The target was a bacterial TfoX C-terminal domain-containing protein.

Target sequence: MELTDLPNIGPKLAENLCRVGVTTPEQLRELGAQESFLRIRAQVDPTACFHQLTALAGAEDGIPKKALSQEKKAALRTFFDSL

Starting nanobody, numbered sequentially along the chain: EVQLVESGGGLVQAGDSLRLSCTASGRTSVYFAMAWFRQAPGKEREFVSVILRFLGSTDYADSVRGRFSISADSAKNTVYLQMNSLKPEDTAVYYCAVGASARLDLLRRPENLDHWGQGTQVTVSS

All structures and binding outcomes here were predicted by computer, with designs judged by a model's interface score, and nothing was measured.

The first design carried V30E in CDR1. The binder's Val30 lay against Lys72, Ala75 and Leu76 of the target and made a backbone hydrogen bond to its Gln34. By the score, the variant was far inferior to the starting sequence, which remained the reference. It could not be placed reliably on the target, probably because a longer, charged side chain did not suit this close, largely nonpolar contact.

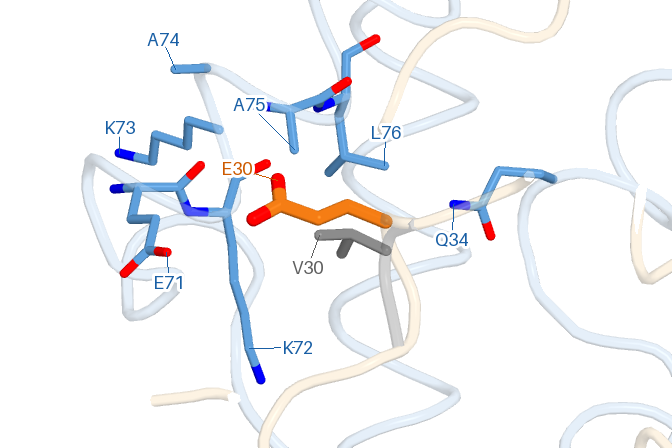
V30E overlaid on the earlier pose, with the old side chain gray, the new one orange, and target residues including Gln34, Lys72, Ala75 and Leu76 blue. Throughout, dashed lines are the polar contacts of just the one model drawn; the text goes by what most predictions agree on, which may be fewer bonds.

S29G+A102P altered two loops. In CDR1, Ser29 only grazed target Gln34 and Glu60, while in CDR3, Ala102 rested on target Phe79 and hydrogen-bonded through its backbone to Ser82. This design was inferior to the reference and gave no dependable pose. Proline may have disturbed that backbone bond, or glycine may have loosened CDR1.

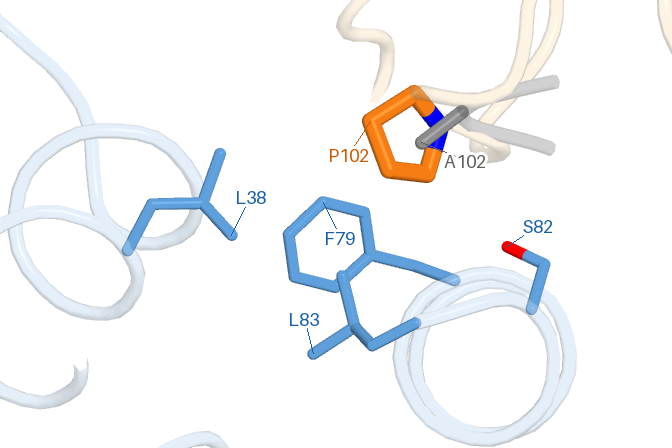
A102P beside target Leu38, Phe79, Ser82 and Leu83.

Y31F+R53H replaced Tyr31 in CDR1, which hydrogen-bonded to target Glu71, and Arg53 in CDR2, which had no consistent partner. The score was essentially unchanged, and neither substitution was kept. Phe31 and His53 merely brushed target Gln34 and Glu35, respectively, while binder Leu55 settled against target Leu38. The tyrosine's hydrogen bond seemed dispensable, unless the other changes compensated for it.

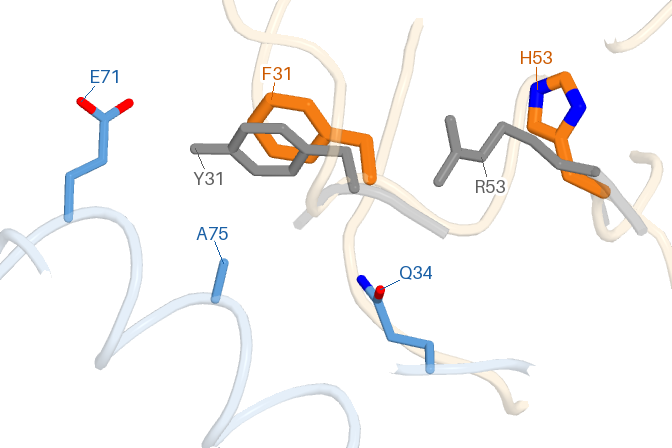
Y31F+R53H with target Gln34, Glu71 and Ala75.

In CDR3, A100V+R103T changed the alanine lying on target Ala75 and Thr78 and the arginine touching target Ser82. The pair proved inferior by the score, with no trustworthy placement. Both new side chains branch close to the backbone, and either could have crowded the target helix.

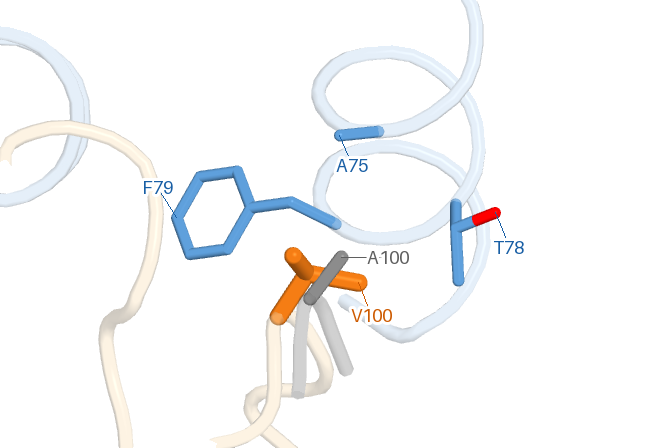
A100V facing target Ala75, Thr78 and Phe79.

V30A+S101A shortened the valine that met target Lys72, Ala75 and Leu76, and removed a CDR3 hydroxyl at the margin of target Thr78 and Ser82. This design was superior and became the reference. Ala30 kept the backbone bond to target Gln34 and the contact with Lys72, to which binder Ser29 now hydrogen-bonded. Ala101 touched the target only lightly. A smaller residue 30 may have let CDR1 seat better, although neither substitution was tested alone.

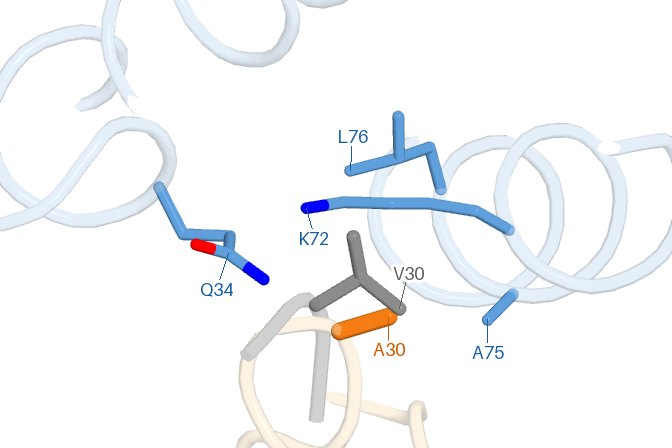
V30A among target Gln34, Lys72, Ala75 and Leu76.

A102V added two methyl groups to the alanine that sat on target Phe79 and bonded to Ser82 through its backbone. The result was far inferior to the new reference. No reliable complex emerged, suggesting that the loop lay too close to the target here to accept a branched side chain.

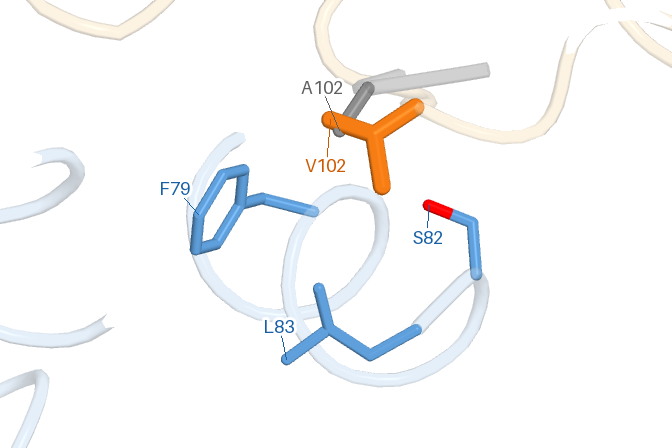
A102V next to target Phe79, Ser82 and Leu83.

One residue earlier, A101L enlarged an alanine that just skimmed target Thr78, Phe79 and Ser82. By the score it was markedly inferior, and its pose was uncertain. Light contact apparently did not mean that there was room for leucine.

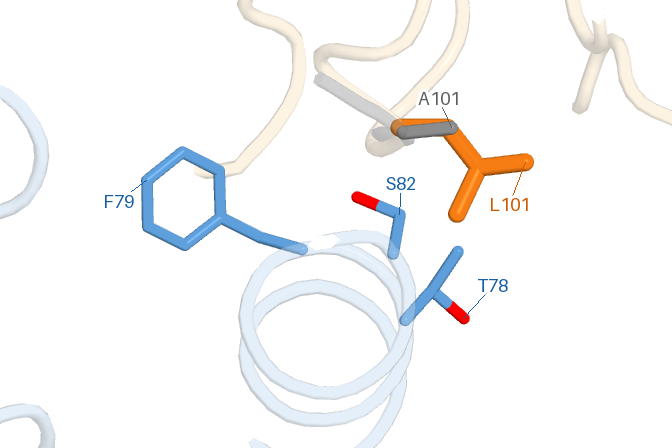
A101L superimposed on the earlier pose, near target Thr78, Phe79 and Ser82.

S29N changed the CDR1 serine that by now hydrogen-bonded to target Lys72 and, through its backbone, to Gln34. The substitution was superior and was carried forward. Asn29 retained both bonds, added hydrogen bonds to target Glu60 and Asp61, and leaned on Glu60. Its amide reaches farther than a hydroxyl and has separate donor and acceptor groups, which plausibly let it bridge the acidic pair and the lysine.

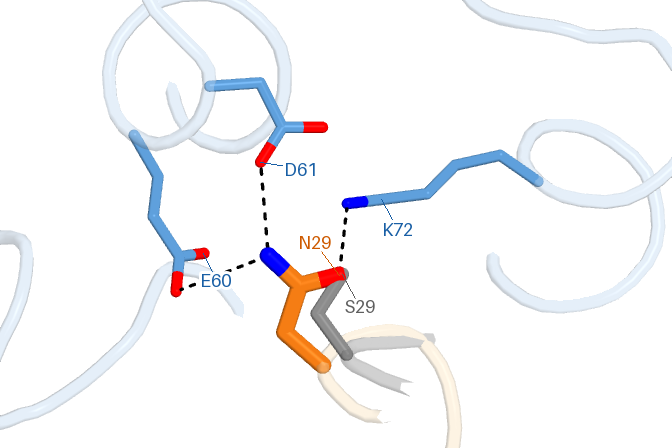
S29N with target Glu60, Asp61 and Lys72.

Next came F32N+A102S. The CDR1 ring of Phe32 spanned target Gln34, Leu38 and Phe79, and Ala102 met target Phe79 and Ser82. The design scored as inferior. Of the ring's partners, Asn32 kept only Phe79, although binder Phe54 picked up target Gln34. Ser102 preserved the alanine's contacts and added hydrogen bonds to target Ser82 and to the backbone of Phe79, Ser82 and Leu83. These polar gains perhaps failed to repay the loss of aromatic packing, though either substitution could have been responsible.

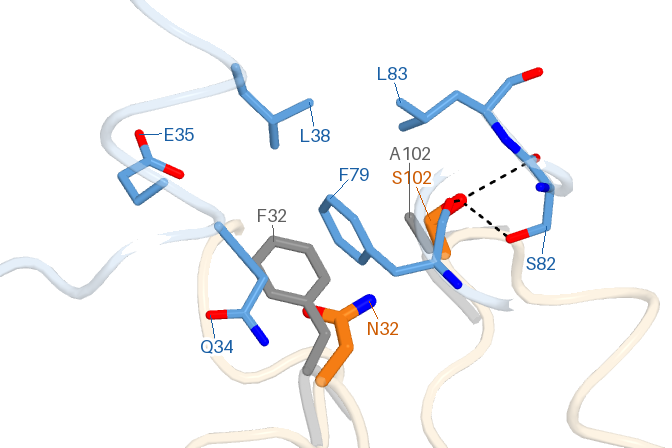
F32N+A102S with target Gln34, Leu38, Phe79, Ser82 and Leu83.

F32W+F54Y enlarged two binder rings: Phe32, on target Gln34, Leu38 and Phe79, and Phe54 of CDR2, on target Glu35. It was inferior to the reference. Trp32 kept the same partners, whereas Tyr54 shifted to target Leu31 and Gly32. In CDR3, Ala102 reached target Leu83 and Arg103 left target Ser82, hinting that the extra bulk of one or both rings had nudged the binder out of position.

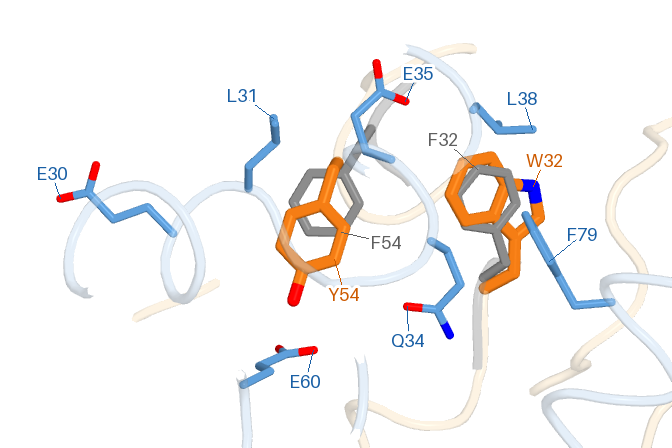
F32W+F54Y with target Leu31, Gln34, Glu35, Leu38 and Phe79.

Y31R put a positive charge where the tyrosine hydrogen-bonded to target Glu71. The score rated it far inferior. Arg31 did form a salt bridge with that glutamate, and binder Leu55 gained contact with target Leu38. However, binder Asn29 lost its bonds to target Gln34 and Asp61 and its packing against Glu60. The ion pair seemed to come at the expense of the neighboring polar network.

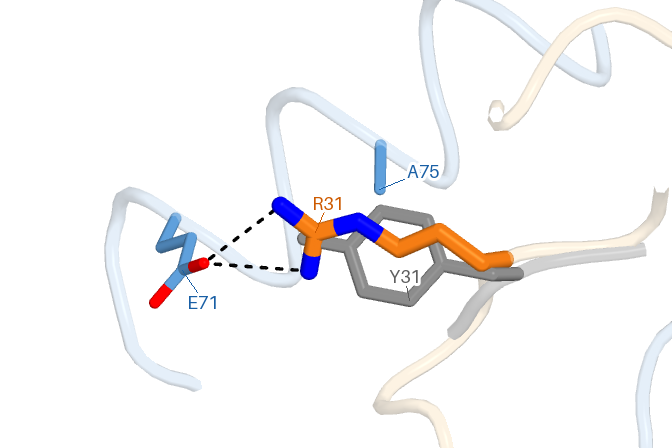
Y31R beside target Glu71 and Ala75.

With A100K, lysine replaced the CDR3 alanine nestled against target Ala75 and Thr78. This design was inferior by a wide margin and had no credible pose. A long, charged chain probably could not fit where a methyl group had met the helix, consistent with the earlier design containing valine here.

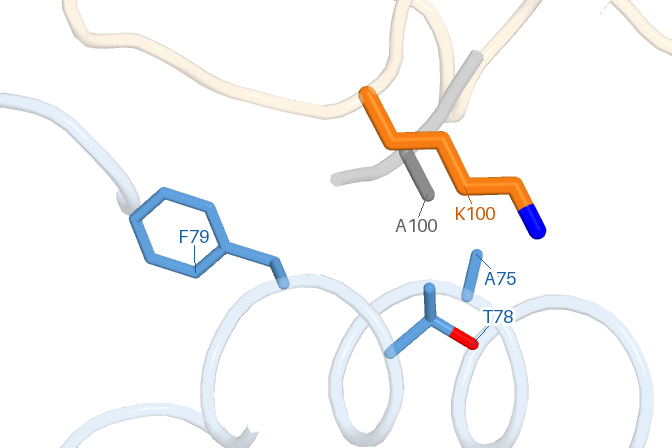
A100K opposite target Ala75, Thr78 and Phe79.

A30G removed the methyl group from the residue that touched target Lys72 and made a backbone bond to Gln34. The outcome was inferior by the score. Gly30 had only glancing contact with target Gln34, Lys72 and Ala75, and the hydrogen bond was gone. Alanine probably offered enough packing and backbone restraint to hold the loop without crowding it.

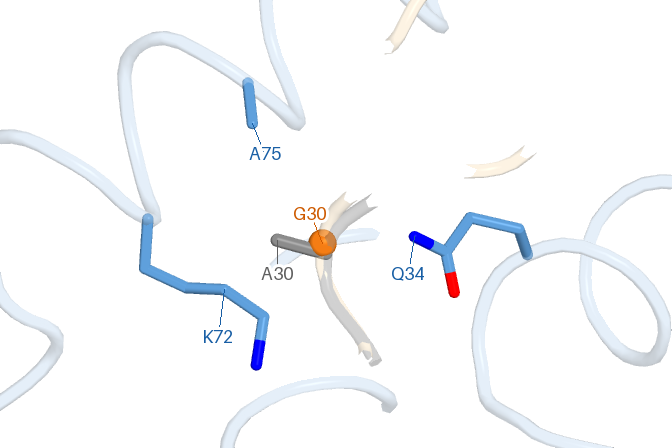
A30G near target Gln34, Lys72 and Ala75.

Y31N+L106E exchanged the tyrosine bonded to target Glu71 and a CDR3 leucine at the edge of target Ser82. Against the reference it was far inferior, and no binding mode could be assigned with confidence. Loss of the ring would fit the results with phenylalanine and arginine at position 31, but the new charge at 106 could also have been to blame.

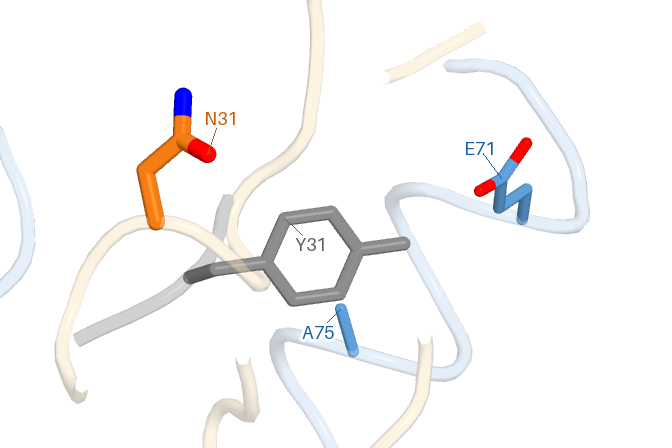
Y31N overlaid on the earlier pose, with target Glu71 and Ala75.

In CDR2, L55K replaced a leucine that made only faint contact with target Glu35 and Leu38. It came out superior and became the reference. Lys55 scarcely reached Glu35, and binder Phe54 no longer packed against that target residue. An unfavorable approach of binder Glu1 to target Glu71 also disappeared. The contacts did not clearly explain the gain, though a positive charge near an acidic surface may have helped.

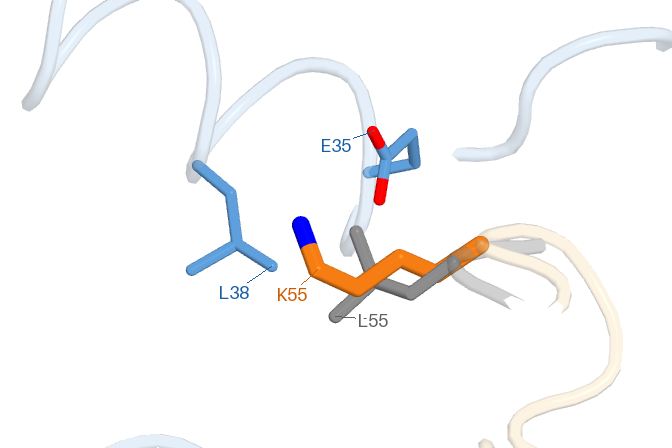
L55K near target Glu35 and Leu38.

F54I+H115Y changed Phe54, now only loosely touching target Glu30, Leu31 and Glu35, and His115 of CDR3, which hydrogen-bonded to target Glu71. The score placed this design as superior, and both substitutions were kept. Ile54 fitted against target Leu31 and Glu35, Tyr115 maintained the bond to Glu71, and binder Lys55 now formed a salt bridge with Glu35. The more compact isoleucine may have let CDR2 draw closer, but its contribution could not be separated from the tyrosine's.

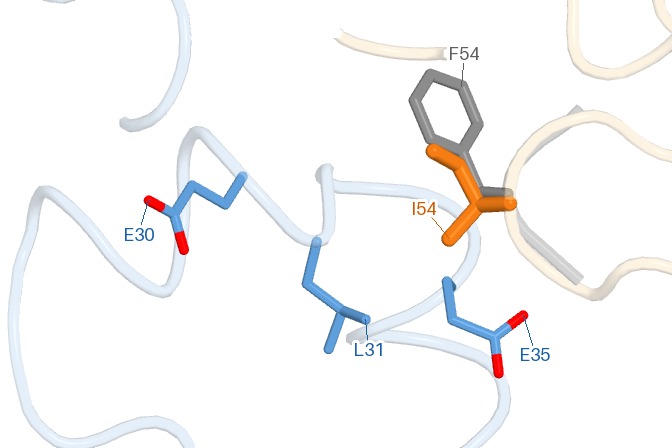
F54I with target Glu30, Leu31 and Glu35.

N29Y replaced the asparagine that lay against target Glu60 and bonded to Gln34, Asp61 and Lys72. The variant was greatly inferior by the score. Tyr29 kept the bonds to target Gln34 and Asp61 and rested on Asp61 and Lys72, but gave up the Lys72 hydrogen bond and the Glu60 contact. Binder Tyr31 also lost its bond to target Glu71. The ring was probably too large for this polar site and displaced the loop.

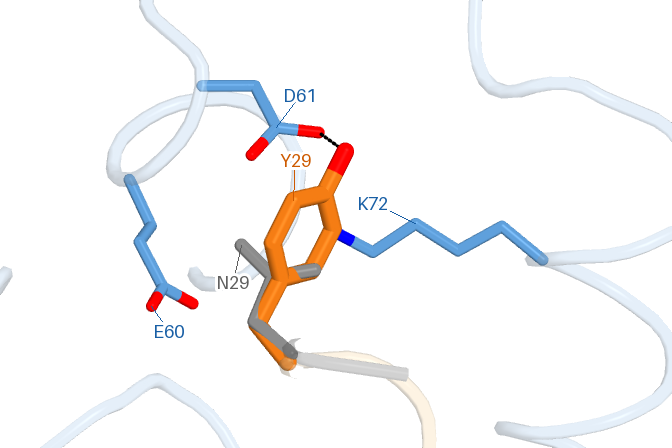
N29Y among target Glu60, Asp61 and Lys72.

The best design overall thus carried S29N+V30A+F54I+L55K+S101A+H115Y. It was far superior to the start by the score, and its interface was predicted with confidence, although binder Glu1 again lay near target Glu71.

Final sequence: EVQLVESGGGLVQAGDSLRLSCTASGRTNAYFAMAWFRQAPGKEREFVSVILRIKGSTDYADSVRGRFSISADSAKNTVYLQMNSLKPEDTAVYYCAVGAAARLDLLRRPENLDYWGQGTQVTVSS

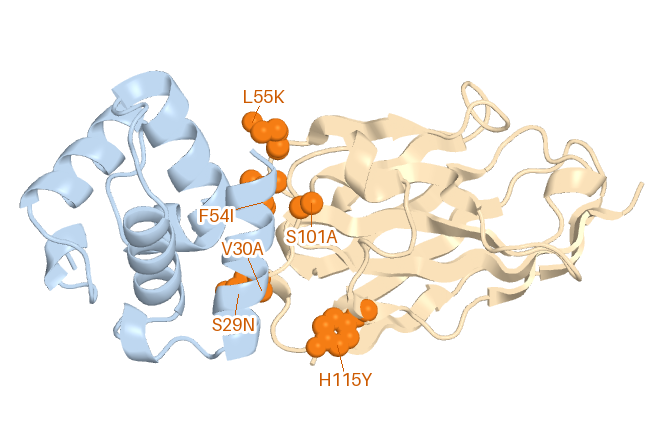
The whole final complex, with the target pale blue, the binder pale orange, and side chains that differ from the start as orange spheres.

Taken together, the predictions favored a closely fitted CDR1. Asparagine at binder position 29 engaged target Glu60, Asp61 and Lys72, alanine at 30 held the backbone against target Gln34, and phenylalanine at 32 covered target Gln34, Leu38 and Phe79. At binder position 31, an aromatic ring appeared to matter more than a bond to target Glu71. In CDR3 they favored alanines at 100 to 102, along the target helix from Ala75 to Ser82, and accepted histidine or tyrosine at 115 as a partner for target Glu71. In CDR2 they favored lysine at 55 near target Glu35 and, less certainly, a compact hydrophobic residue at 54.

The changes to avoid, by these predictions, were added bulk at binder positions 100 to 102, glutamate or glycine at 30, a large ring at 29, and trading the rings at 31 and 32 for polar side chains. New hydrogen bonds or salt bridges did not improve predicted binding when CDR1 lost its fit.